Q: The target is an ASCH domain-containing protein from Lactobacillaceae, and the starting design is a 91-residue minibinder.

Target: MEKSQKIQQYWERFKTERDIQDDYYLAEQFGYGKETGDELAELIIAGIKTATSSALELYEDDEPKPKVGAYTILLDGSGLPACVIRTEKVEIVNFDKVSAAHAKREGEGDRSLKYWREGHKDFFEKEYQLTGKKFTTNIPCICETFTVVYI

Starting design: MKEKMKRSFELFSKLSNVDEDDDDDEVYEILDELMDLPISISSFFFENGVENFANSDDEEDIELYESYKELLELLKKYRKKFKNIFAPKKI

Computed backbone of the complex, before any changes:
């Protein structure tokens, strides 16, 4: 059974059960790899992780950027639907200006700003290198908050 | 450097046989190795100046530059094909 069919069926079930009129969604895994993807999905479902960050400069012109009100089917580390989240707030904040409050909402590790900075620096440095761009602590981050609207 | 590029191309060749909808544990192992090799290769070119290889009088440098360009195209292609597991944007 193909993953794309499971994702589409999950979206149709969500729409039907919650009377959703919107027909657009994204399907995304958070974090790289199976183990991290599963861990982040678990934190989100548990209500511990209510925010995420991405690097503005890594979005291609044809890729949708985070938008308030957007629905995302969150994928676990196996690429399967875990829940639906809705983006509630979007702010662009330079990496070195991300607040301790946002780091706490991301809910990872000990939820400290130090933990957030170390983990996100490691992640963004690798992603920037793979796209031929240079990471600095001044890069613009897209900081989102979201709610789980379906499991 | 040539060995790292050769290995990277070999790994991309293995990915060419995988359906983006039906991946397995072998894909995750390939992607784990592909995360480290291209990073090392790109760091080498970035720190030495890509233009210096492209404009060199040494045929080995020019060949290395052409291989690097091919690697970047493959990387872009497969990060798009396996976007959810190879190129997540959010953590």
């Amino acid at each position: 059974m193909e993953k794309s069919q499971k994702i589409q069926q999950y979206w149709e079930r969500f729409k039907t059960e919650r009377d959703i009129q919107d027909d657009y969604y994204l399907a995304e895994q958070f974090g790289y790899g199976k183990e991290t993807g599963d861990e982040l999905a678990e934190l989100i479902i548990a209500g511990i992780k209510t925010a995420t960050s991405s690097a503005l400069e890594l979005y291609e012109d044809d890729e949708p950027k985070p938008k308030v009100g957007a629905y995302t089917i969150l994928l676990d580390g196996s690429g399967l639907p875990a829940c639906v989240i809705r983006t509630e707030k979007v702010e662009i904040v330079n990496f070195d200006k991300v607040s301790a409050a946002h780091a706490k909402r991301e809910g990872e590790g000990d939820r400290s700003l130090k933990y957030w900075r170390e983990g996100h620096k490691d992640f963004f440095e690798k992603e920037y290198q793979l796209t031929g761009k240079k990471f600095t602590t001044n890069i613009p981050c897209i900081c989102e908050t979201f709610t789980v609207v379906y499991i | 450097m040539k060995e790292k590029m050769k290995r990277s191309f070999e790994l991309f060749s293995k990915l060419s046989n995988v359906d983006e909808d039906d991946d397995d544990d072998e894909v995750y192992e390939i992607l784990d190795e592909l995360m480290d090799l291209p990073i090392s290769i790109s760091s080498f070119f970035f720190e030495n100046g890509v233009e210096n290889f492209a404009n060199s009088d040494d045929e080995e440098d020019i060949e290395l530059y052409e291989s690097y360009k091919e690697l970047l195209e493959l990387l872009k292609k497969y990060r798009k094909k396996f976007k959810n597991i190879f190129a997540p944007k959010k953590i």

How does the binder sit?

A: Its helices 2 and 4 meet a target helix, with Met35, Pro38, Ile39, Leu75 and Arg79 gathered around the target's Leu130. Arg79 also forms a salt bridge to target Glu127. In the binder's tail, Lys89 pairs with target Glu63, Lys90 pairs with target Glu28 and Glu144, and Ile91 rests against target His120 and Phe123. All structures and outcomes here come from computed models of the complex, not from measurements.

Q: What happens with isoleucine in place of both Asp32 and Lys89 in the binder?

A: The mutant ranks worse than the start, which remains the running best. Position 32 has little contact either way. Ile89 gives up the salt bridge to target Glu63 and lies against target Gly31, Tyr32 and Phe123. The pose shifts, and binder Arg79 leaves target Glu127 for Glu63, suggesting that these charge pairs help position the binder.

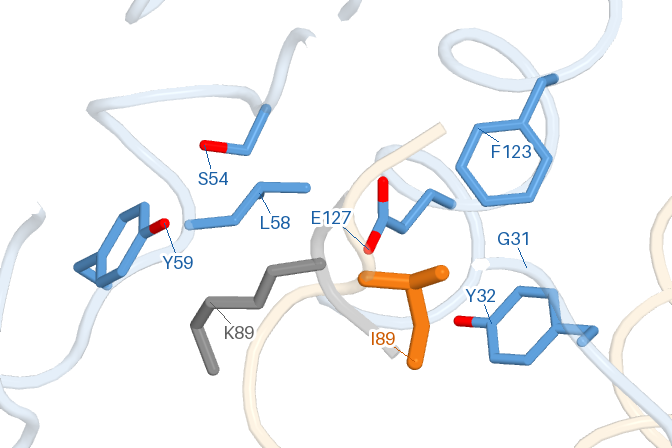
Isoleucine in place of Lys89 near target Tyr32 and Phe123, with the old side chain gray, the new one orange and target residues blue. Each close-up shows one of several predicted models, with close polar atoms joined by dashes; some don't hold up in repeat predictions, and the text doesn't count them.

Q: And serine in place of Asp22, with tryptophan in place of Tyr28?

A: Predicted affinity is about the same, so neither is kept. Serine removes a negative charge near target Glu2, and tryptophan settles against target Tyr32 and Gly33, whereas tyrosine only grazes another loop. These plausible gains bring no net benefit.

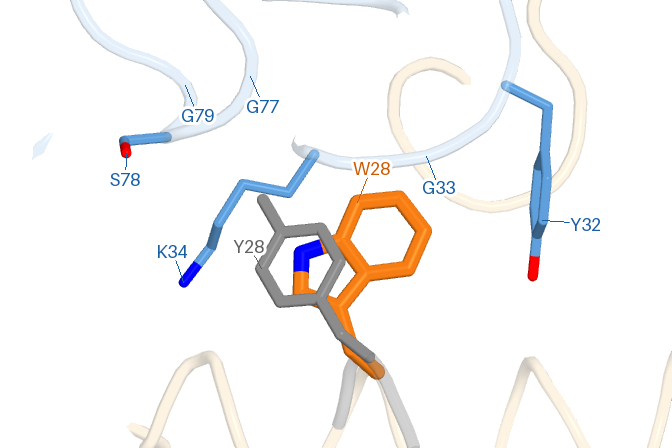
Tryptophan in place of Tyr28, with target Tyr32, Gly33 and Ser78.

Q: What about asparagine in place of Arg79 and phenylalanine in place of Lys89?

A: This ranks far worse. The binder cannot be placed reliably, so its new contacts are unknown. Removing the positive partners of target Glu127 and Glu63 together is a likely cause.

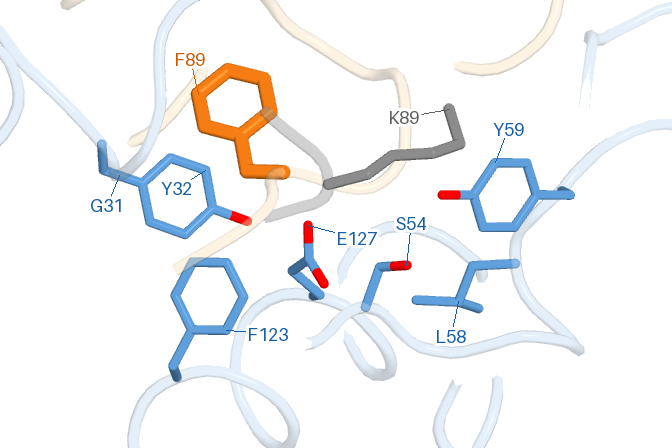
Phenylalanine in place of Lys89, with target Tyr32, Tyr59 and Phe123.

Q: Suppose there is asparagine in place of Tyr28, aspartate in place of Phe46 and lysine in place of Pro88?

A: The mutant ranks far worse, again without a trustworthy pose. Of the original three, only Pro88 has substantial contact, against target Gly31 and Tyr32. Its rigid ring may shape the tail, but the replacements cannot be judged separately.

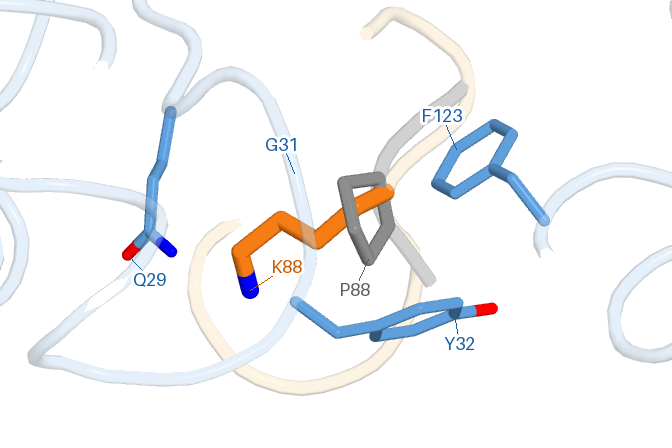
Lysine in place of Pro88, with target Gly31 and Tyr32.

Q: How does isoleucine in place of Pro38 fare, with methionine in place of Phe86?

A: Predicted affinity is higher, and this becomes the running best. Direct contacts do not explain it: Ile38 touches target Leu130 less than proline does, and position 86 still only brushes target Tyr32. Removing a proline may steady helix 2. Elsewhere, binder Asp23 gains hydrogen bonds to the backbone of target Lys3 and Ser4, and binder Asp25 pairs with that lysine.

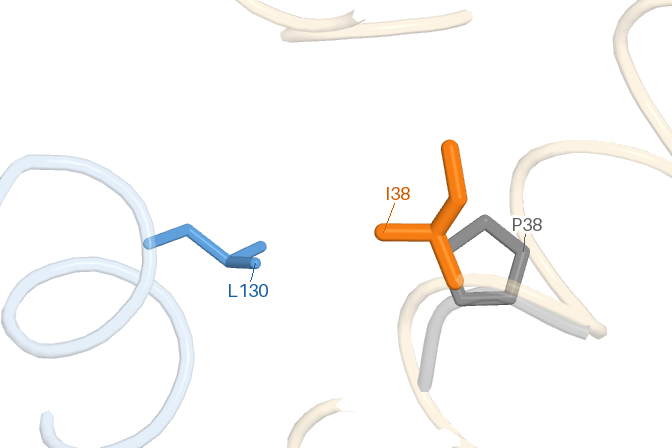
Isoleucine in place of Pro38 beside target Leu130, with the old binder overlaid on the new pose.

Q: From there, what of threonine in place of Tyr28, isoleucine in place of Ser42 and asparagine in place of Lys90?

A: That ranks worse. Asn90 keeps the backbone hydrogen bond to target Gly31 but, being neutral, loses the salt bridges to target Glu28 and Glu144. Ile42 trades hydrogen bonds to target Gln129 for packing, and Thr28 makes only glancing contacts where tyrosine rests on the target. Any of these could contribute.

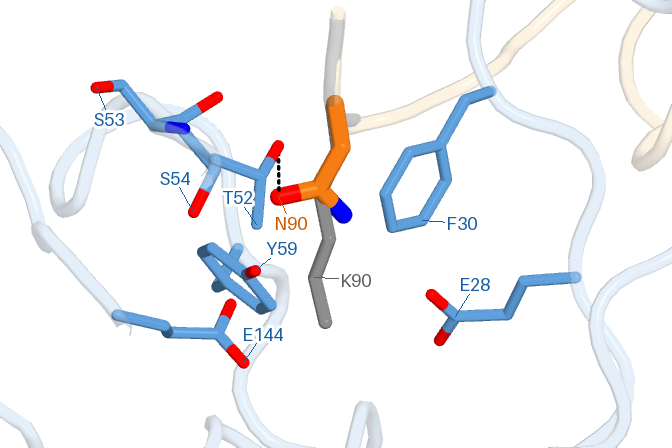
Asparagine in place of Lys90, with target Glu28, Thr52 and Glu144.

Q: And histidine in place of Lys89, with glycine in place of Ile91?

A: Predicted affinity is lower. Histidine offers target Glu63 a hydrogen bond instead of a salt bridge. Glycine preserves the backbone hydrogen bonds but has no side chain to cover target His120 and Phe123, so backbone pairing alone seems to leave the tail less well held.

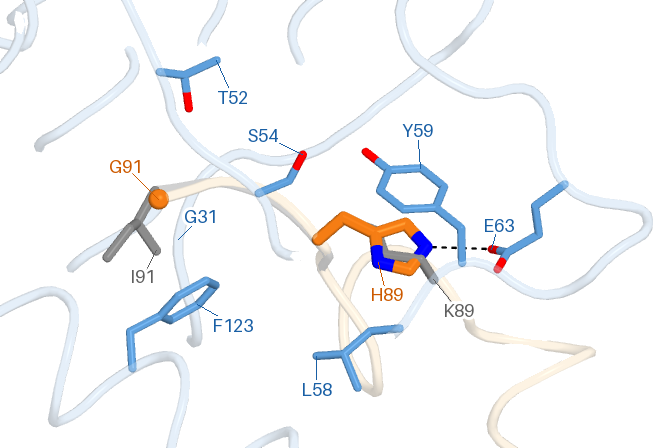
Glycine in place of Ile91 and histidine in place of Lys89, with target Glu63 and Phe123.

Q: What comes of tryptophan in place of Ser43 and methionine in place of Leu75?

A: The mutant ranks worse. Trp43 leans on target Gln129, which serine hardly reaches, but Met75 loses leucine's contact with target Leu130. Bulk against a polar residue may be poor compensation for that hydrophobic fit.

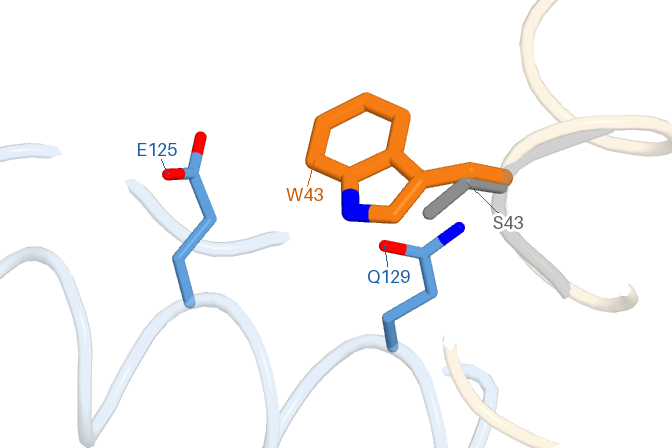
Tryptophan in place of Ser43 near target Glu125 and Gln129, with the old binder overlaid on the new pose.

Q: How about asparagine in place of Ser42, valine in place of Phe46 and leucine in place of Ile91?

A: Predicted affinity comes out lower. Leu91 keeps isoleucine's contacts, while Asn42 retains only part of the hydrogen bonding to target Gln129 and Val46 loses touch with it. A looser hold there is one possible reason.

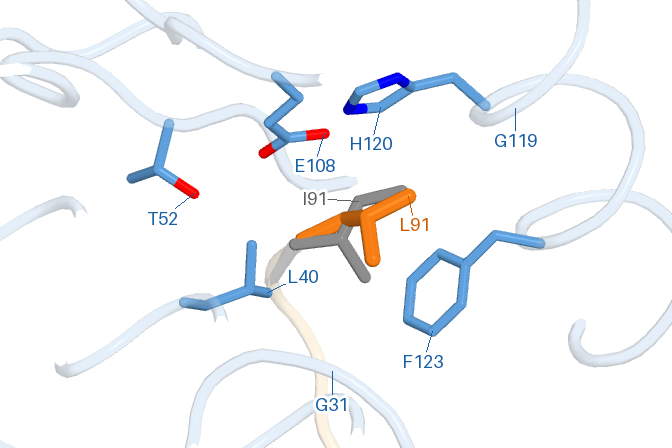
Leucine in place of Ile91, with target Thr52, His120 and Phe123.

Q: What about valine in place of Ile85, alanine in place of Lys89 and arginine in place of Lys90?

A: This mutant ranks far worse. Position 85 stays peripheral, and Arg90 retains lysine's salt bridges. Ala89, like Ile89 earlier, abandons target Glu63 for target Gly31, Tyr32 and Phe123, and binder Arg79 again pairs with Glu63. The repetition casts suspicion on position 89 without isolating it.

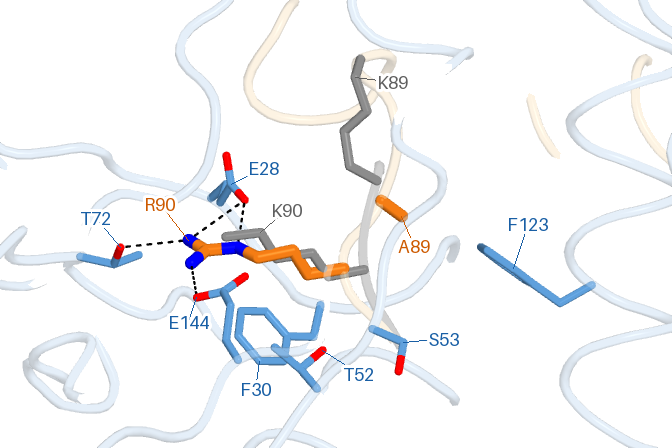
Arginine in place of Lys90 and alanine in place of Lys89, with target Glu28, Phe123 and Glu144.

Q: And valine in place of Asp23, with leucine in place of Phe46?

A: Predicted affinity is far higher, making this the running best. Valine gives up aspartate's hydrogen bonds but removes a negative charge near target Glu2. Leu46 lies against target Lys133 instead of Gln129, and binder Met35 regains contact with target Leu130. Less repulsion and a better-seated helix 2 could both contribute.

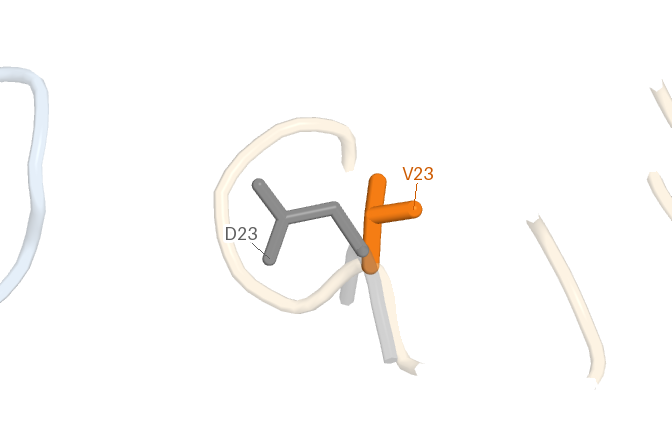
Valine in place of Asp23, with the old binder overlaid on the new pose and no target residue near enough to draw.

Q: What happens with leucine in place of Lys14, tryptophan in place of Tyr68 and isoleucine in place of Lys77?

A: The ranking is essentially unchanged, and none is carried forward. Positions 14 and 77 have no lasting target contact before or after. Trp68 meets target Gly132 more fully than tyrosine does, with no evident reward.

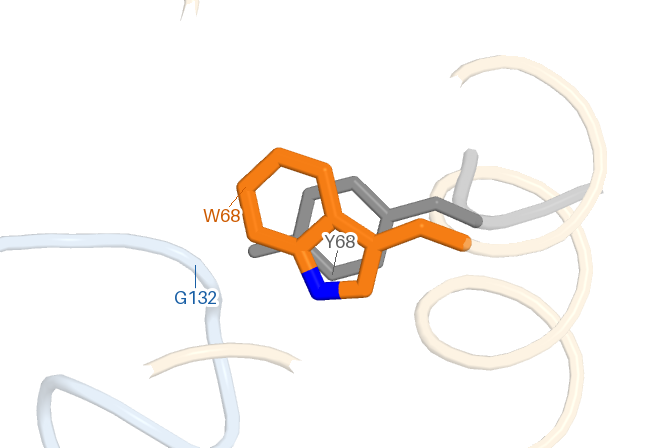
Tryptophan in place of Tyr68, beside target Gly132.

Q: Suppose there is glutamate in place of both Tyr28 and Ile38, and serine in place of Leu72?

A: That ranks worse. Glu38 only skims target Leu130, where isoleucine nestles in the running best, and Ser72 loses leucine's contact with target Gly132. Position 28 stays marginal. Polar side chains probably suit this nonpolar patch poorly.

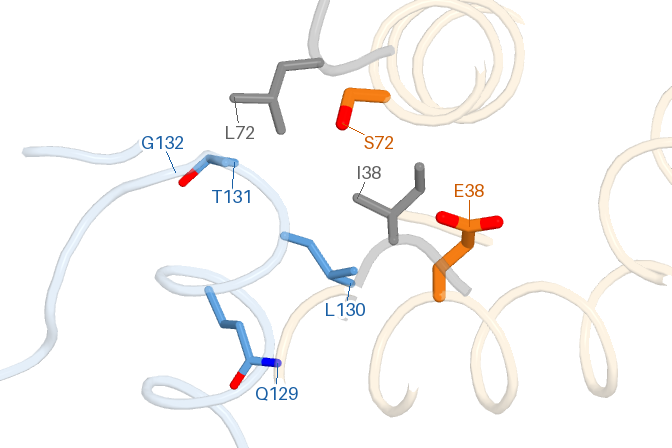
Serine in place of Leu72 and glutamate in place of Ile38, with target Leu130 and Gly132.

Q: How does valine in place of Ile39 do, with lysine in place of Glu73?

A: Predicted affinity holds about level, so the running best stands. The smaller valine still reaches target Lys126 and Leu130, though no longer Gln129. Neither residue at position 73 engages the target steadily.

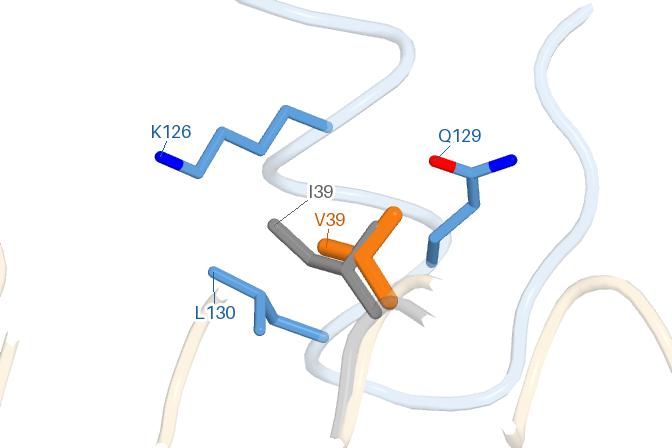
Valine in place of Ile39, with target Lys126, Gln129 and Leu130.

Q: And leucine in place of Lys14, isoleucine in place of Leu31 and valine in place of Ile39?

A: This ranks better and becomes the running best. The contacts offer no clear reason: positions 14 and 31 have no steady ones before or after, and Val39 keeps only target Leu130. Leu14 and Val39 each appear in an earlier neutral mutant, which points toward Ile31 or the combination.

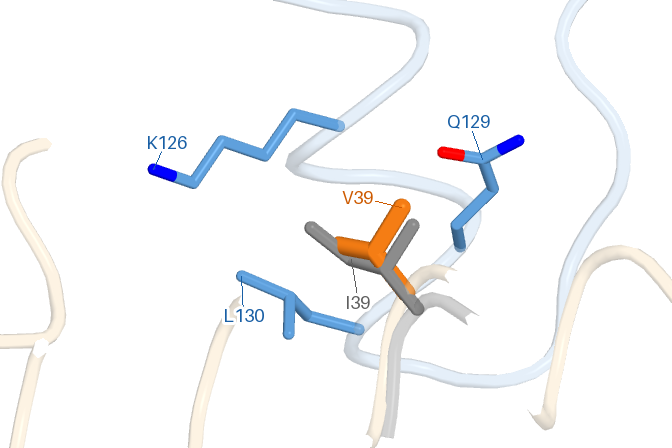
Target Lys126, Gln129 and Leu130 around valine in place of Ile39.

Q: What about phenylalanine in place of Arg79 and valine in place of Lys89?

A: Predicted affinity is far lower. Phe79 still touches target Leu130, and Val89 target Tyr59, but the salt bridges to target Glu127 and Glu63 vanish, along with hydrogen bonds to target Tyr32 and Leu58. Packing apparently cannot stand in for those polar contacts.

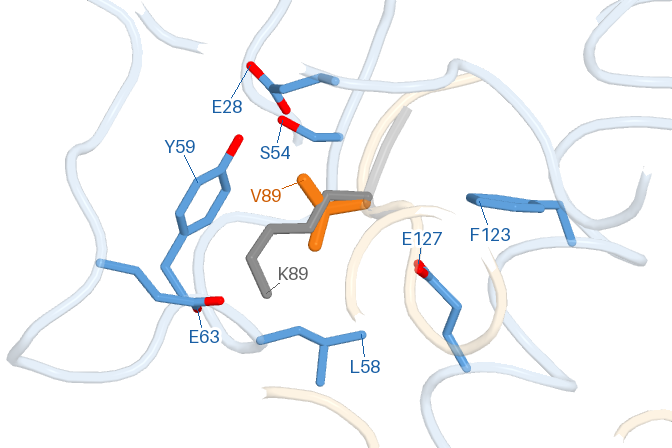
Valine in place of Lys89, with target Leu58, Tyr59 and Glu63.

Q: And glutamine in place of Ser43, with tyrosine in place of both Leu75 and Arg79?

A: The mutant ranks far worse. Gln43 loses serine's hydrogen bond to target Gln129. Tyr79 hydrogen-bonds to target Glu63 but lacks arginine's bridge to target Glu127. Tyr75 stays on target Leu130 while binder Met35 and Val39 come off it, perhaps crowded out by the larger ring.

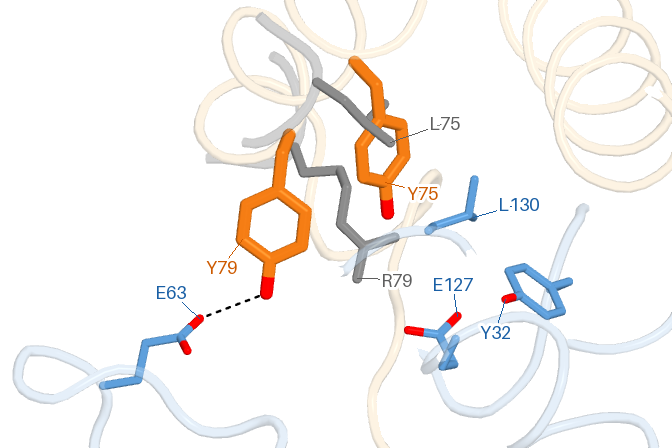
Tyrosine in place of both Arg79 and Leu75, with target Glu63, Glu127 and Leu130.

Q: Which design ranks best overall?

A: The one carrying Leu14, Val23, Ile31, Ile38, Val39, Leu46 and Met86. Its predicted affinity is far higher than the starting design's, and its interface is modelled with confidence.

Final design: MKEKMKRSFELFSLLSNVDEDDVDDEVYEIIDELMDLIVSISSFFLENGVENFANSDDEEDIELYESYKELLELLKKYRKKFKNIMAPKKI

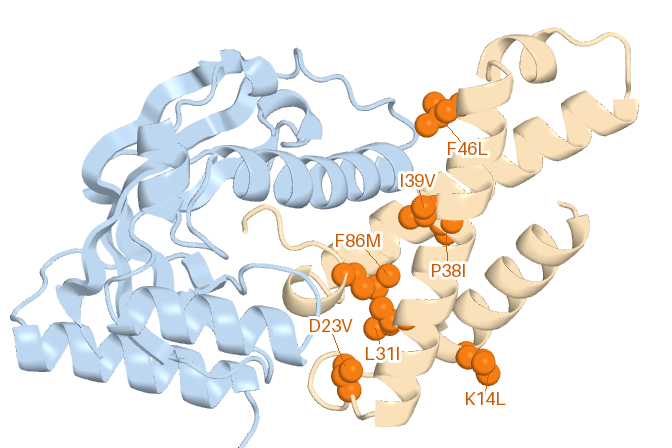
The final complex, with the target pale blue, the binder pale orange and side chains that differ from the start as orange spheres.

Q: What does this target want from a binder?

A: The predictions favor positive side chains facing its acidic residues: binder Arg79 at target Glu127, binder Lys89 at target Glu63, and binder Lys90 at target Glu28 and Glu144. Every mutant that replaces one of these ranks worse, though none does so in isolation. The favored tail also keeps Pro88 against target Gly31 and Tyr32, and a branched hydrophobic residue, Ile91, against target His120 and Phe123.

Around target Leu130, they favor moderately sized nonpolar side chains at binder positions 35, 38, 39 and 75, with leucines at 46 and 72 beside target Gly132 and serines at 42 and 43 hydrogen-bonding to target Gln129. They lean against polar residues at binder positions 38 and 72 and bulky ones at 43 and 75. More tentatively, they favor avoiding proline within helix 2 and an acid at position 23, near target Glu2.